# Shaping a nanobody against an acyl carrier protein

The target is an acyl carrier protein from Actinomycetes, or possibly one domain of it: MPESSDRAEVFEGLAHIISNILKIPLDRITEESRITDLALVESIKLLRIAGKMERQFGIELEDDVLFQKAPLGDIANEVVALRRAARDEQRSAA

The starting nanobody, numbered sequentially along its chain: QVQLVESGGGLVQPGGSLRLSCAASGFTSDDVDMGWYRQAPGKQRELVARFLSTGFTGYADSVKGRFTISGDNAKNTVYLQMNSLKPEDTAVYYCNADEWDDDYTPEGEQYWGQGTQVTVSS

The two are predicted to dock like this:
Amino acid sequence: MPESSDRAEVFEGLAHIISNILKIPLDRITEESRITDLALVESIKLLRIAGKMERQFGIELEDDVLFQKAPLGDIANEVVALRRAARDEQRSAA
Amino acid sequence: QVQLVESGGGLVQPGGSLRLSCAASGFTSDDVDMGWYRQAPGKQRELVARFLSTGFTGYADSVKGRFTISGDNAKNTVYLQMNSLKPEDTAVYYCNADEWDDDYTPEGEQYWGQGTQVTVSS
């Protein structure tokens, strides 16, 4: 399924970015995880996580998206939706 | 001074292969992500593949299964192996690097190569 493959890629990328920046073992990061439960996170680290997500997935995130207390699975869903919207805009502008 | 030096572009027949290389130098941070973007005439520049400092890779849907990005972090070098090329892959391919620094550029600083032309035509 293209959508399920896309979501799996997004979550995997998100988990790698978080693991590297927050120094958390990858196996502690699940779709039910919340960033605030994983680590005491400085705002500067949230900005780096967001920036890497934007570059990796070709999207623009709202400034406060990672300050939400949402599970990472929900954040991944939002990223997938943003990727789809960005592709649709690119297609319309062509 | 950060520099990105690209090579490997050219003219190839449909179904052919090319390998692009990008050698980077001058980074002061250990946290550097690299990738390839492309721009076809009349279109916006689009992501092709990325190689994160962690080794994680990602691909645009249009190239999955045909293109492979790889890298040598010790040499700040990335490669794009392009197989089963199609006329739709015709574009200028740009090497990109993002350098991340907690103190000054939390959103990253981007660097671009000059671009290399890839043309897929009978």

Every structure and binding outcome here is a prediction from a modeled interface, not a measurement.

## CDR2 and CDR3 against the target's helices

The binder's Phe56, in CDR2, rests on the target's Glu12, Gly13, His16 and Gln56, while Asp102, in CDR3, forms salt bridges with target Lys45 and Arg48. Does F56L/D102W improve binding? No, predicted binding is far worse, with no reliable pose. Losing the flat ring, the charge pairing or both could be responsible. The starting design remains the incumbent, the best so far.

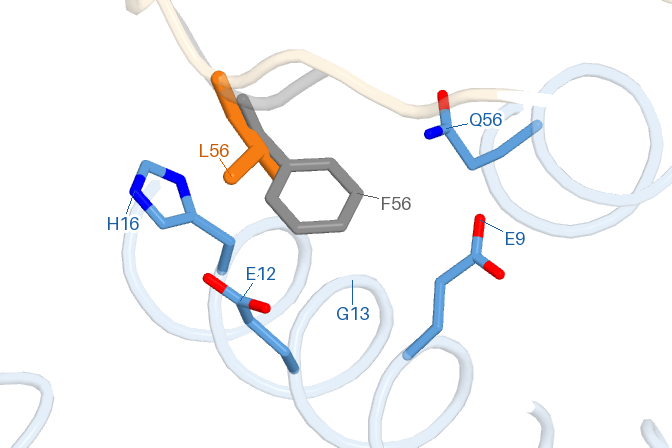
F56L near target Glu12, Gly13, His16 and Gln56, with the old side chain gray, the new one orange and target residues blue. In every panel, a dashed line is a polar contact in that particular model; the text goes by what most predictions agree on, which may be fewer bonds.

Binder Gly58 only grazes target Glu9 and Gln56, as Asp101 does target Arg48. Is G58N/D101H harmful or helpful? Helpful, the model predicts, and this variant becomes the incumbent. Asn58 lies against target Glu9, Gln56 and Phe57, hydrogen bonding to Gln56's side chain and backbone. The backbone of His101 bonds to target Arg48, and binder Phe56 now reaches target Glu9 and Phe57. A small amide plausibly fills the space glycine left, though either replacement may contribute.

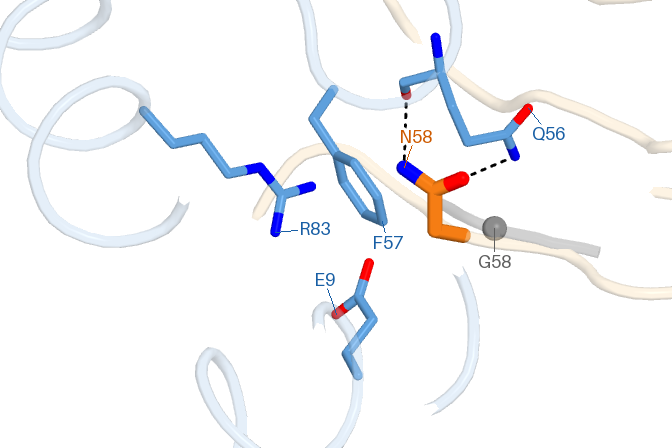
G58N beside target Glu9, Gln56, Phe57 and Arg83.

Binder Leu52 sits against target Ile17 and Gln56, and Asp98 pairs with target Arg55. Does L52A/D98Y hurt or help? It hurts predicted binding badly. Ala52 hardly reaches the target, and Tyr98 touches Arg55 but cannot form a salt bridge. Losing both hydrophobic bulk and a charge pair likely explains the drop.

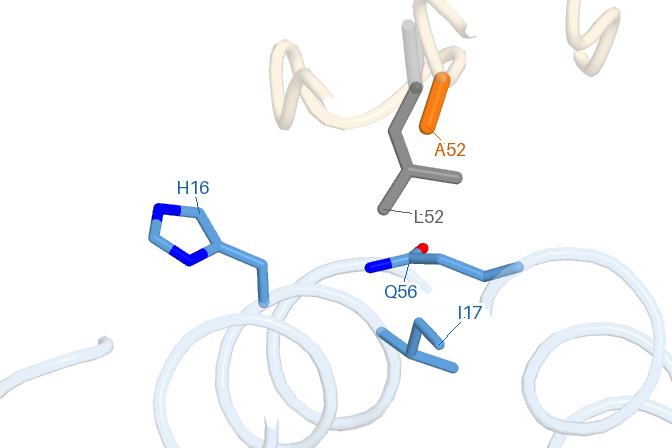
L52A near target His16, Ile17 and Gln56.

Binder Asn58 bonds to target Gln56, Trp100 covers target Arg48, Gly51, Lys52 and Arg55, and Asp103 brushes target Ile44 and Arg48. Does N58F/W100I/D103G strengthen the complex? No, it is predicted to be much weaker, and no dependable pose emerges. Phenylalanine cannot make the amide's hydrogen bonds and isoleucine offers less surface than tryptophan, but their effects cannot be separated.

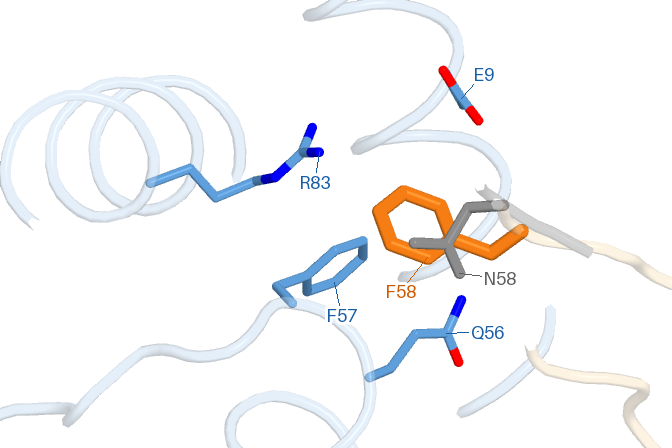
N58F beside target Glu9, Gln56, Phe57 and Arg83.

## The surface around target Gly13 and Gln56

Binder Phe56 spans target Glu9, Glu12, Gly13, His16, Gln56 and Phe57, and Asp102 pairs with target Arg48. Is F56Y/D102G harmful or helpful? Harmful, as modeled. Tyr56 gains a hydrogen bond to the backbone of target Glu9 but loses Phe57, and Gly102 reaches target Arg48 with only a backbone bond. The new bonds apparently do not repay the lost packing and charge pairing.

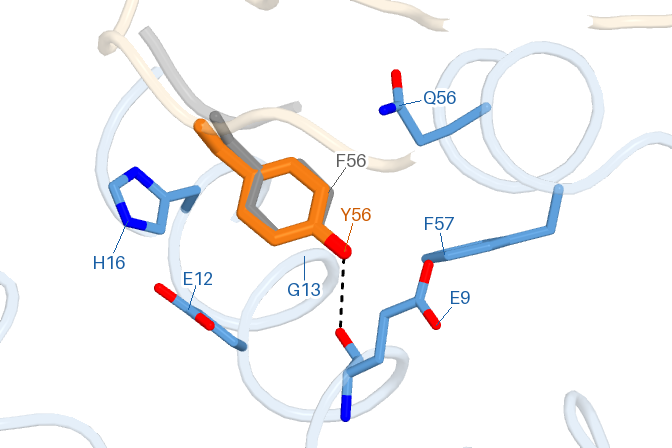
F56Y among target Glu9, Gly13, His16, Gln56 and Phe57.

In CDR1, Asp33 forms a salt bridge with target Lys52, while binder Phe56 and Asn58 both meet target Glu9, Gln56 and Phe57. Does D33S/F56Y/N58Y hurt or help? The prediction is that it hurts greatly, leaving no trustworthy pose. Serine gives up the charge, and two neighboring tyrosines may crowd this patch.

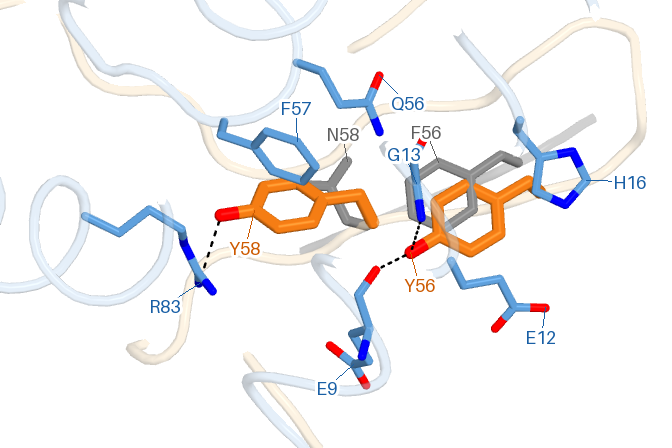
F56Y and N58Y near target Glu9, His16, Gln56 and Phe57.

Binder Thr54 bonds to target His16 and touches Asn20, Asn58 bonds to target Gln56, and His101's backbone holds target Arg48. Does T54K/N58D/H101D bind better? No, computed binding falls sharply. Lys54 and Asp101 make only glancing contact. Asp58 still bonds to target Gln56 but puts a negative charge near Glu9, and that repulsion may be part of the cost.

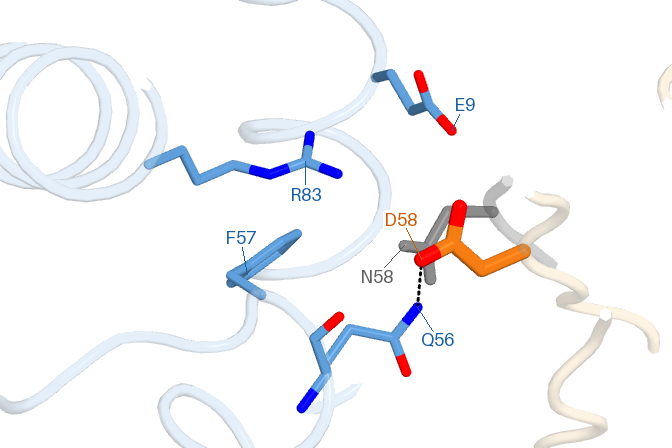
N58D beside target Glu9, Gln56, Phe57 and Arg83.

Binder Arg50 hydrogen bonds to target Gln56 and the backbone of Arg55, Phe56 lies over target Gly13 and its neighbors, and Tyr59 skims target Glu9 and Arg83. Is R50E/F56L/Y59E harmful or helpful? Very harmful in the prediction, which finds no convincing pose. Glutamate cannot donate arginine's hydrogen bonds, a plausible cost alongside the loss of both rings.

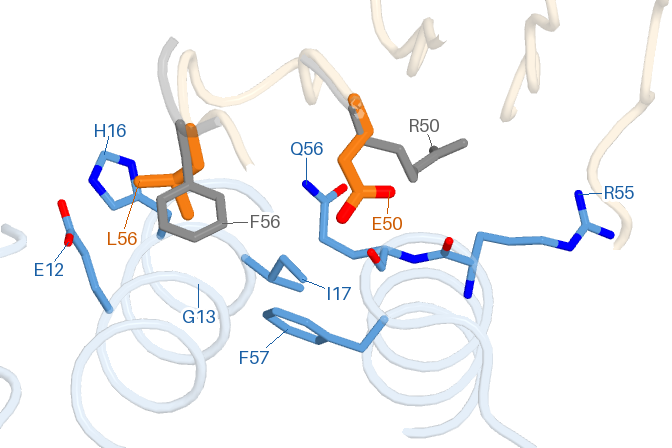
F56L and R50E, laid onto the incumbent's pose, near target Gly13, His16, Arg55 and Gln56.

## Along the helix bearing target Arg48 and Arg55

Binder Tyr59 lies at the fringe, Asp98 pairs with target Arg55, and Gly108's backbone bonds to that same arginine. Does Y59V/D98E/G108P hurt or help? It hurts, with a large predicted loss. Glu98 keeps the salt bridge, but Pro108 only grazes target Arg55 and Val59 makes no lasting contact. Binder Arg50 loses hydrogen bonds to target Arg55 and Gln56, and its charge now sits near Arg55's. The longer acid may disturb this cluster, though it is not tested alone.

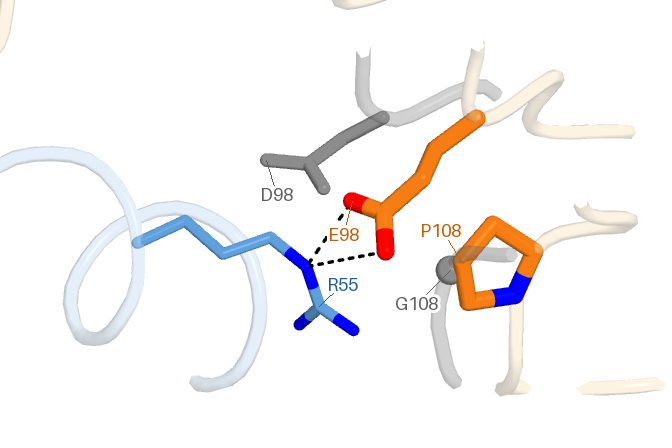
D98E and G108P around target Arg55.

Binder Phe51 has no stable contact with the target, and Asp103 just brushes target Ile44 and Arg48. Does F51Q/D103E improve binding? Yes, predicted binding rises, making this the incumbent. Gln51 only skims target Gln56 and Glu103 makes no lasting contact, so their own contacts do not explain the gain. The effect may be indirect, since binder Arg50 adds a backbone hydrogen bond to target Gln56.

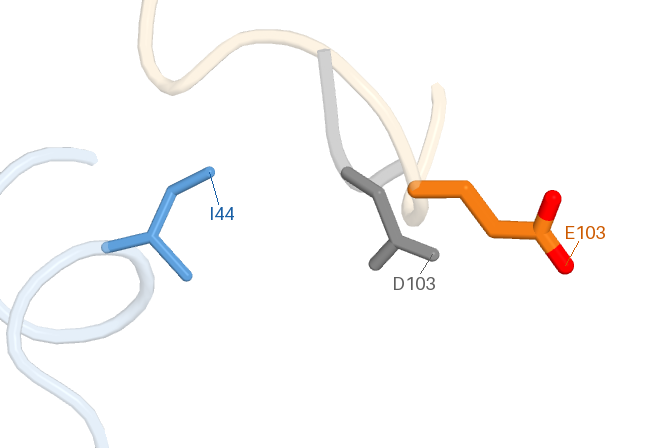
D103E near target Ile44.

Binder Leu52 rests on target Ile17 and Gln56, while Trp100 lies along the target helix from Arg48 to Arg55, with a backbone bond to Arg48. Is L52E/W100F harmful or helpful? Strongly harmful, the model suggests, and no reliable pose is found. A charge beside the hydrophobic target Ile17 is a likely penalty, and the smaller, wholly nonpolar ring may add to it.

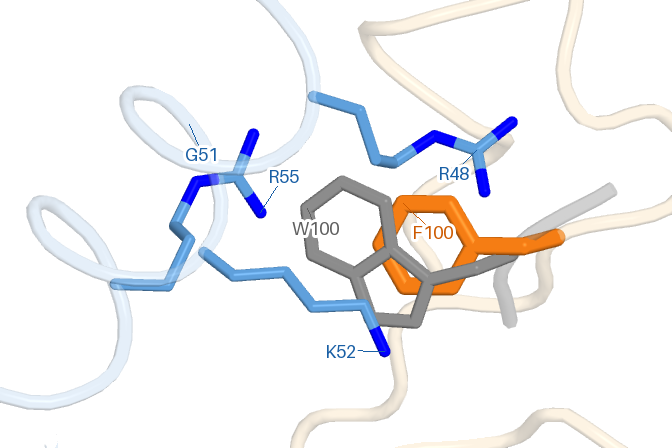
W100F beside target Arg48, Gly51, Lys52 and Arg55.

Binder Trp100 covers that same stretch, Gly108 now has no stable contact, and Gln110 grazes target Arg55. Does W100Y/G108P/Q110E hurt or help? It helps predicted binding, and all three replacements pass into the incumbent. Tyr100 keeps to target Arg48 and Lys52, while Pro108 settles against target Arg55 and Glu110 forms a salt bridge with it. The smaller ring may leave room for these new partners. Proline also appeared here in a much weaker variant, so its value may depend on its neighbors.

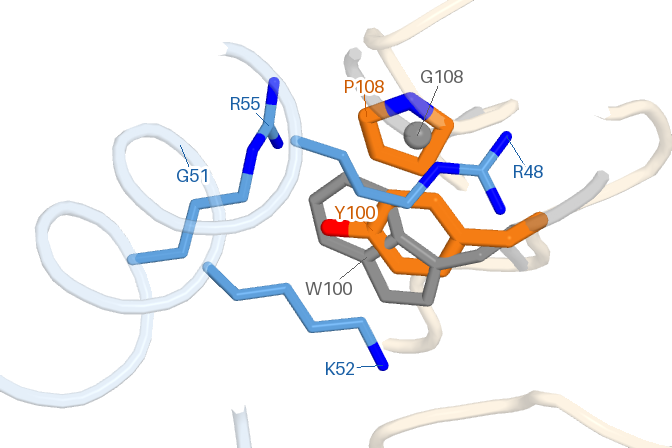
W100Y and G108P along target Arg48, Gly51, Lys52 and Arg55.

## The center and rim of the interface

Binder Phe56 stretches from target Glu9 and His16 across to Gln56 and Phe57, and Pro108 leans on target Arg55. Does F56L/P108G tighten binding? No, modeled binding is far weaker. Leu56 retains only target Glu12, Gly13 and His16, Gly108 loses its hold, and binder Arg50 loses its hydrogen bonds to target Gln56. Leucine seems too small to bridge the two target helices.

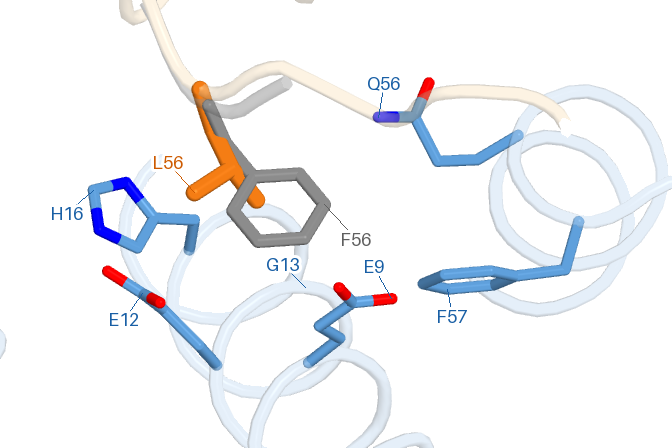
F56L among target Glu9, Gly13, His16, Gln56 and Phe57.

Next to binder Phe56 and its broad contact, Thr57 only brushes target Gln56. Is F56L/T57E harmful or helpful? Harmful, by a wide predicted margin. Glu57 stays as peripheral as threonine, while Leu56 shows the same reduced footprint and binder Arg50 again lets go of target Gln56. The repeat, this time with Pro108 intact, points toward the leucine.

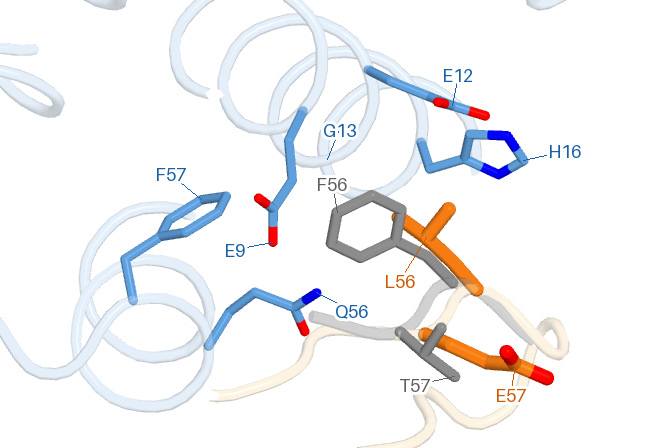
F56L near target Glu9, Gly13, His16, Gln56 and Phe57.

Binder Tyr59 and Thr105 make backbone hydrogen bonds to target Arg83 and Arg48, respectively. Does Y59F/T105V hurt or help? Neither: predicted binding is about the same, and the incumbent stays. Val105 keeps its bond, while Phe59 only skims target Glu9 and Arg83. Neither hydroxyl appears essential.

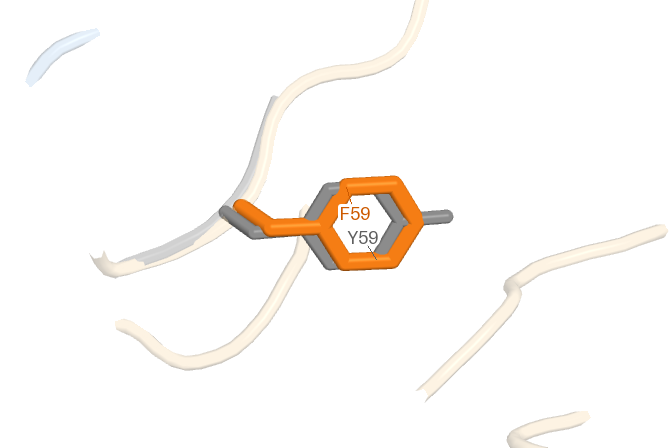
Y59F, with no target residue close enough to be drawn.

Binder Gln51 grazes target Gln56, Tyr100 rests on target Arg48 and Lys52, and Glu109 has no lasting contact. Does Q51F/Y100W/E109T bind better? No, it is predicted to bind worse. Trp100 regains target Gly51 and Arg55, but Phe51 and Thr109 make no stable contact. Binder Arg50 loses the backbone bond to target Gln56 that arrived alongside Gln51, and Thr105 loses its bond to target Arg48. Wider coverage may not make up for those losses.

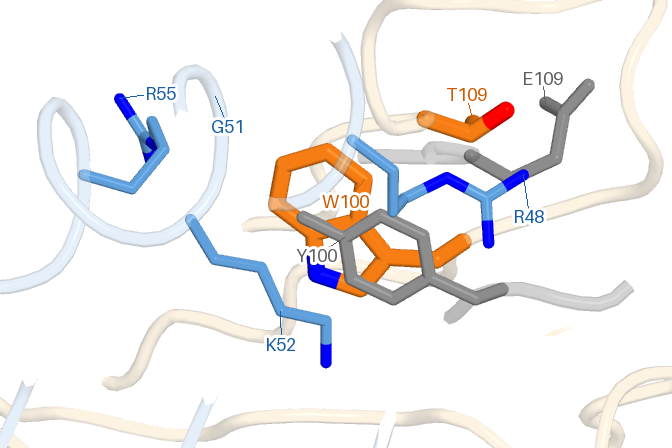
Y100W and E109T, shown with target Arg48, Gly51, Lys52 and Arg55.

## What this target wants

The best design carries F51Q/G58N/W100Y/D101H/D103E/G108P/Q110E. It is predicted to bind far better than the start, with a confidently modeled interface.

Its sequence is: QVQLVESGGGLVQPGGSLRLSCAASGFTSDDVDMGWYRQAPGKQRELVARQLSTGFTNYADSVKGRFTISGDNAKNTVYLQMNSLKPEDTAVYYCNADEYHDEYTPEPEEYWGQGTQVTVSS

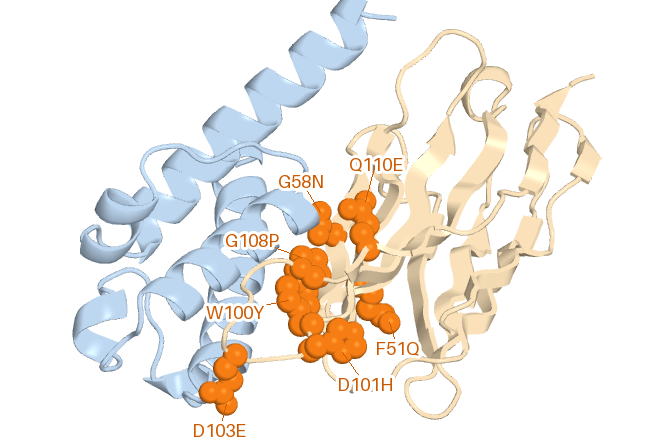
The final complex, with the target pale blue, the binder pale orange and the side chains that differ from the start as orange spheres.

The predictions favor a CDR2 fitted around target Gln56. Binder Arg50 and a small neutral amide at position 58 supply hydrogen bonds, phenylalanine at 56 bridges two helices, Leu52 covers target Ile17, and Thr54 bonds to target His16.

Along the target's basic helix, they favor acids and rings. Binder Asp31 and Asp33 pair with target Lys52, Asp98 and Glu110 pair with target Arg55, and Tyr100, Pro106 and Pro108 provide packing. In the binder's framework, Asp61 pairs with target Arg87, and Lys64 with target Asp6 and Glu9.

Most replacements are never isolated, so the warnings are inferences. The predictions argue most consistently against leucine at binder position 56. They also disfavor an acid or large ring at 58, a tiny or charged side chain at 52, and any change that loosens Arg50's hold on target Gln56.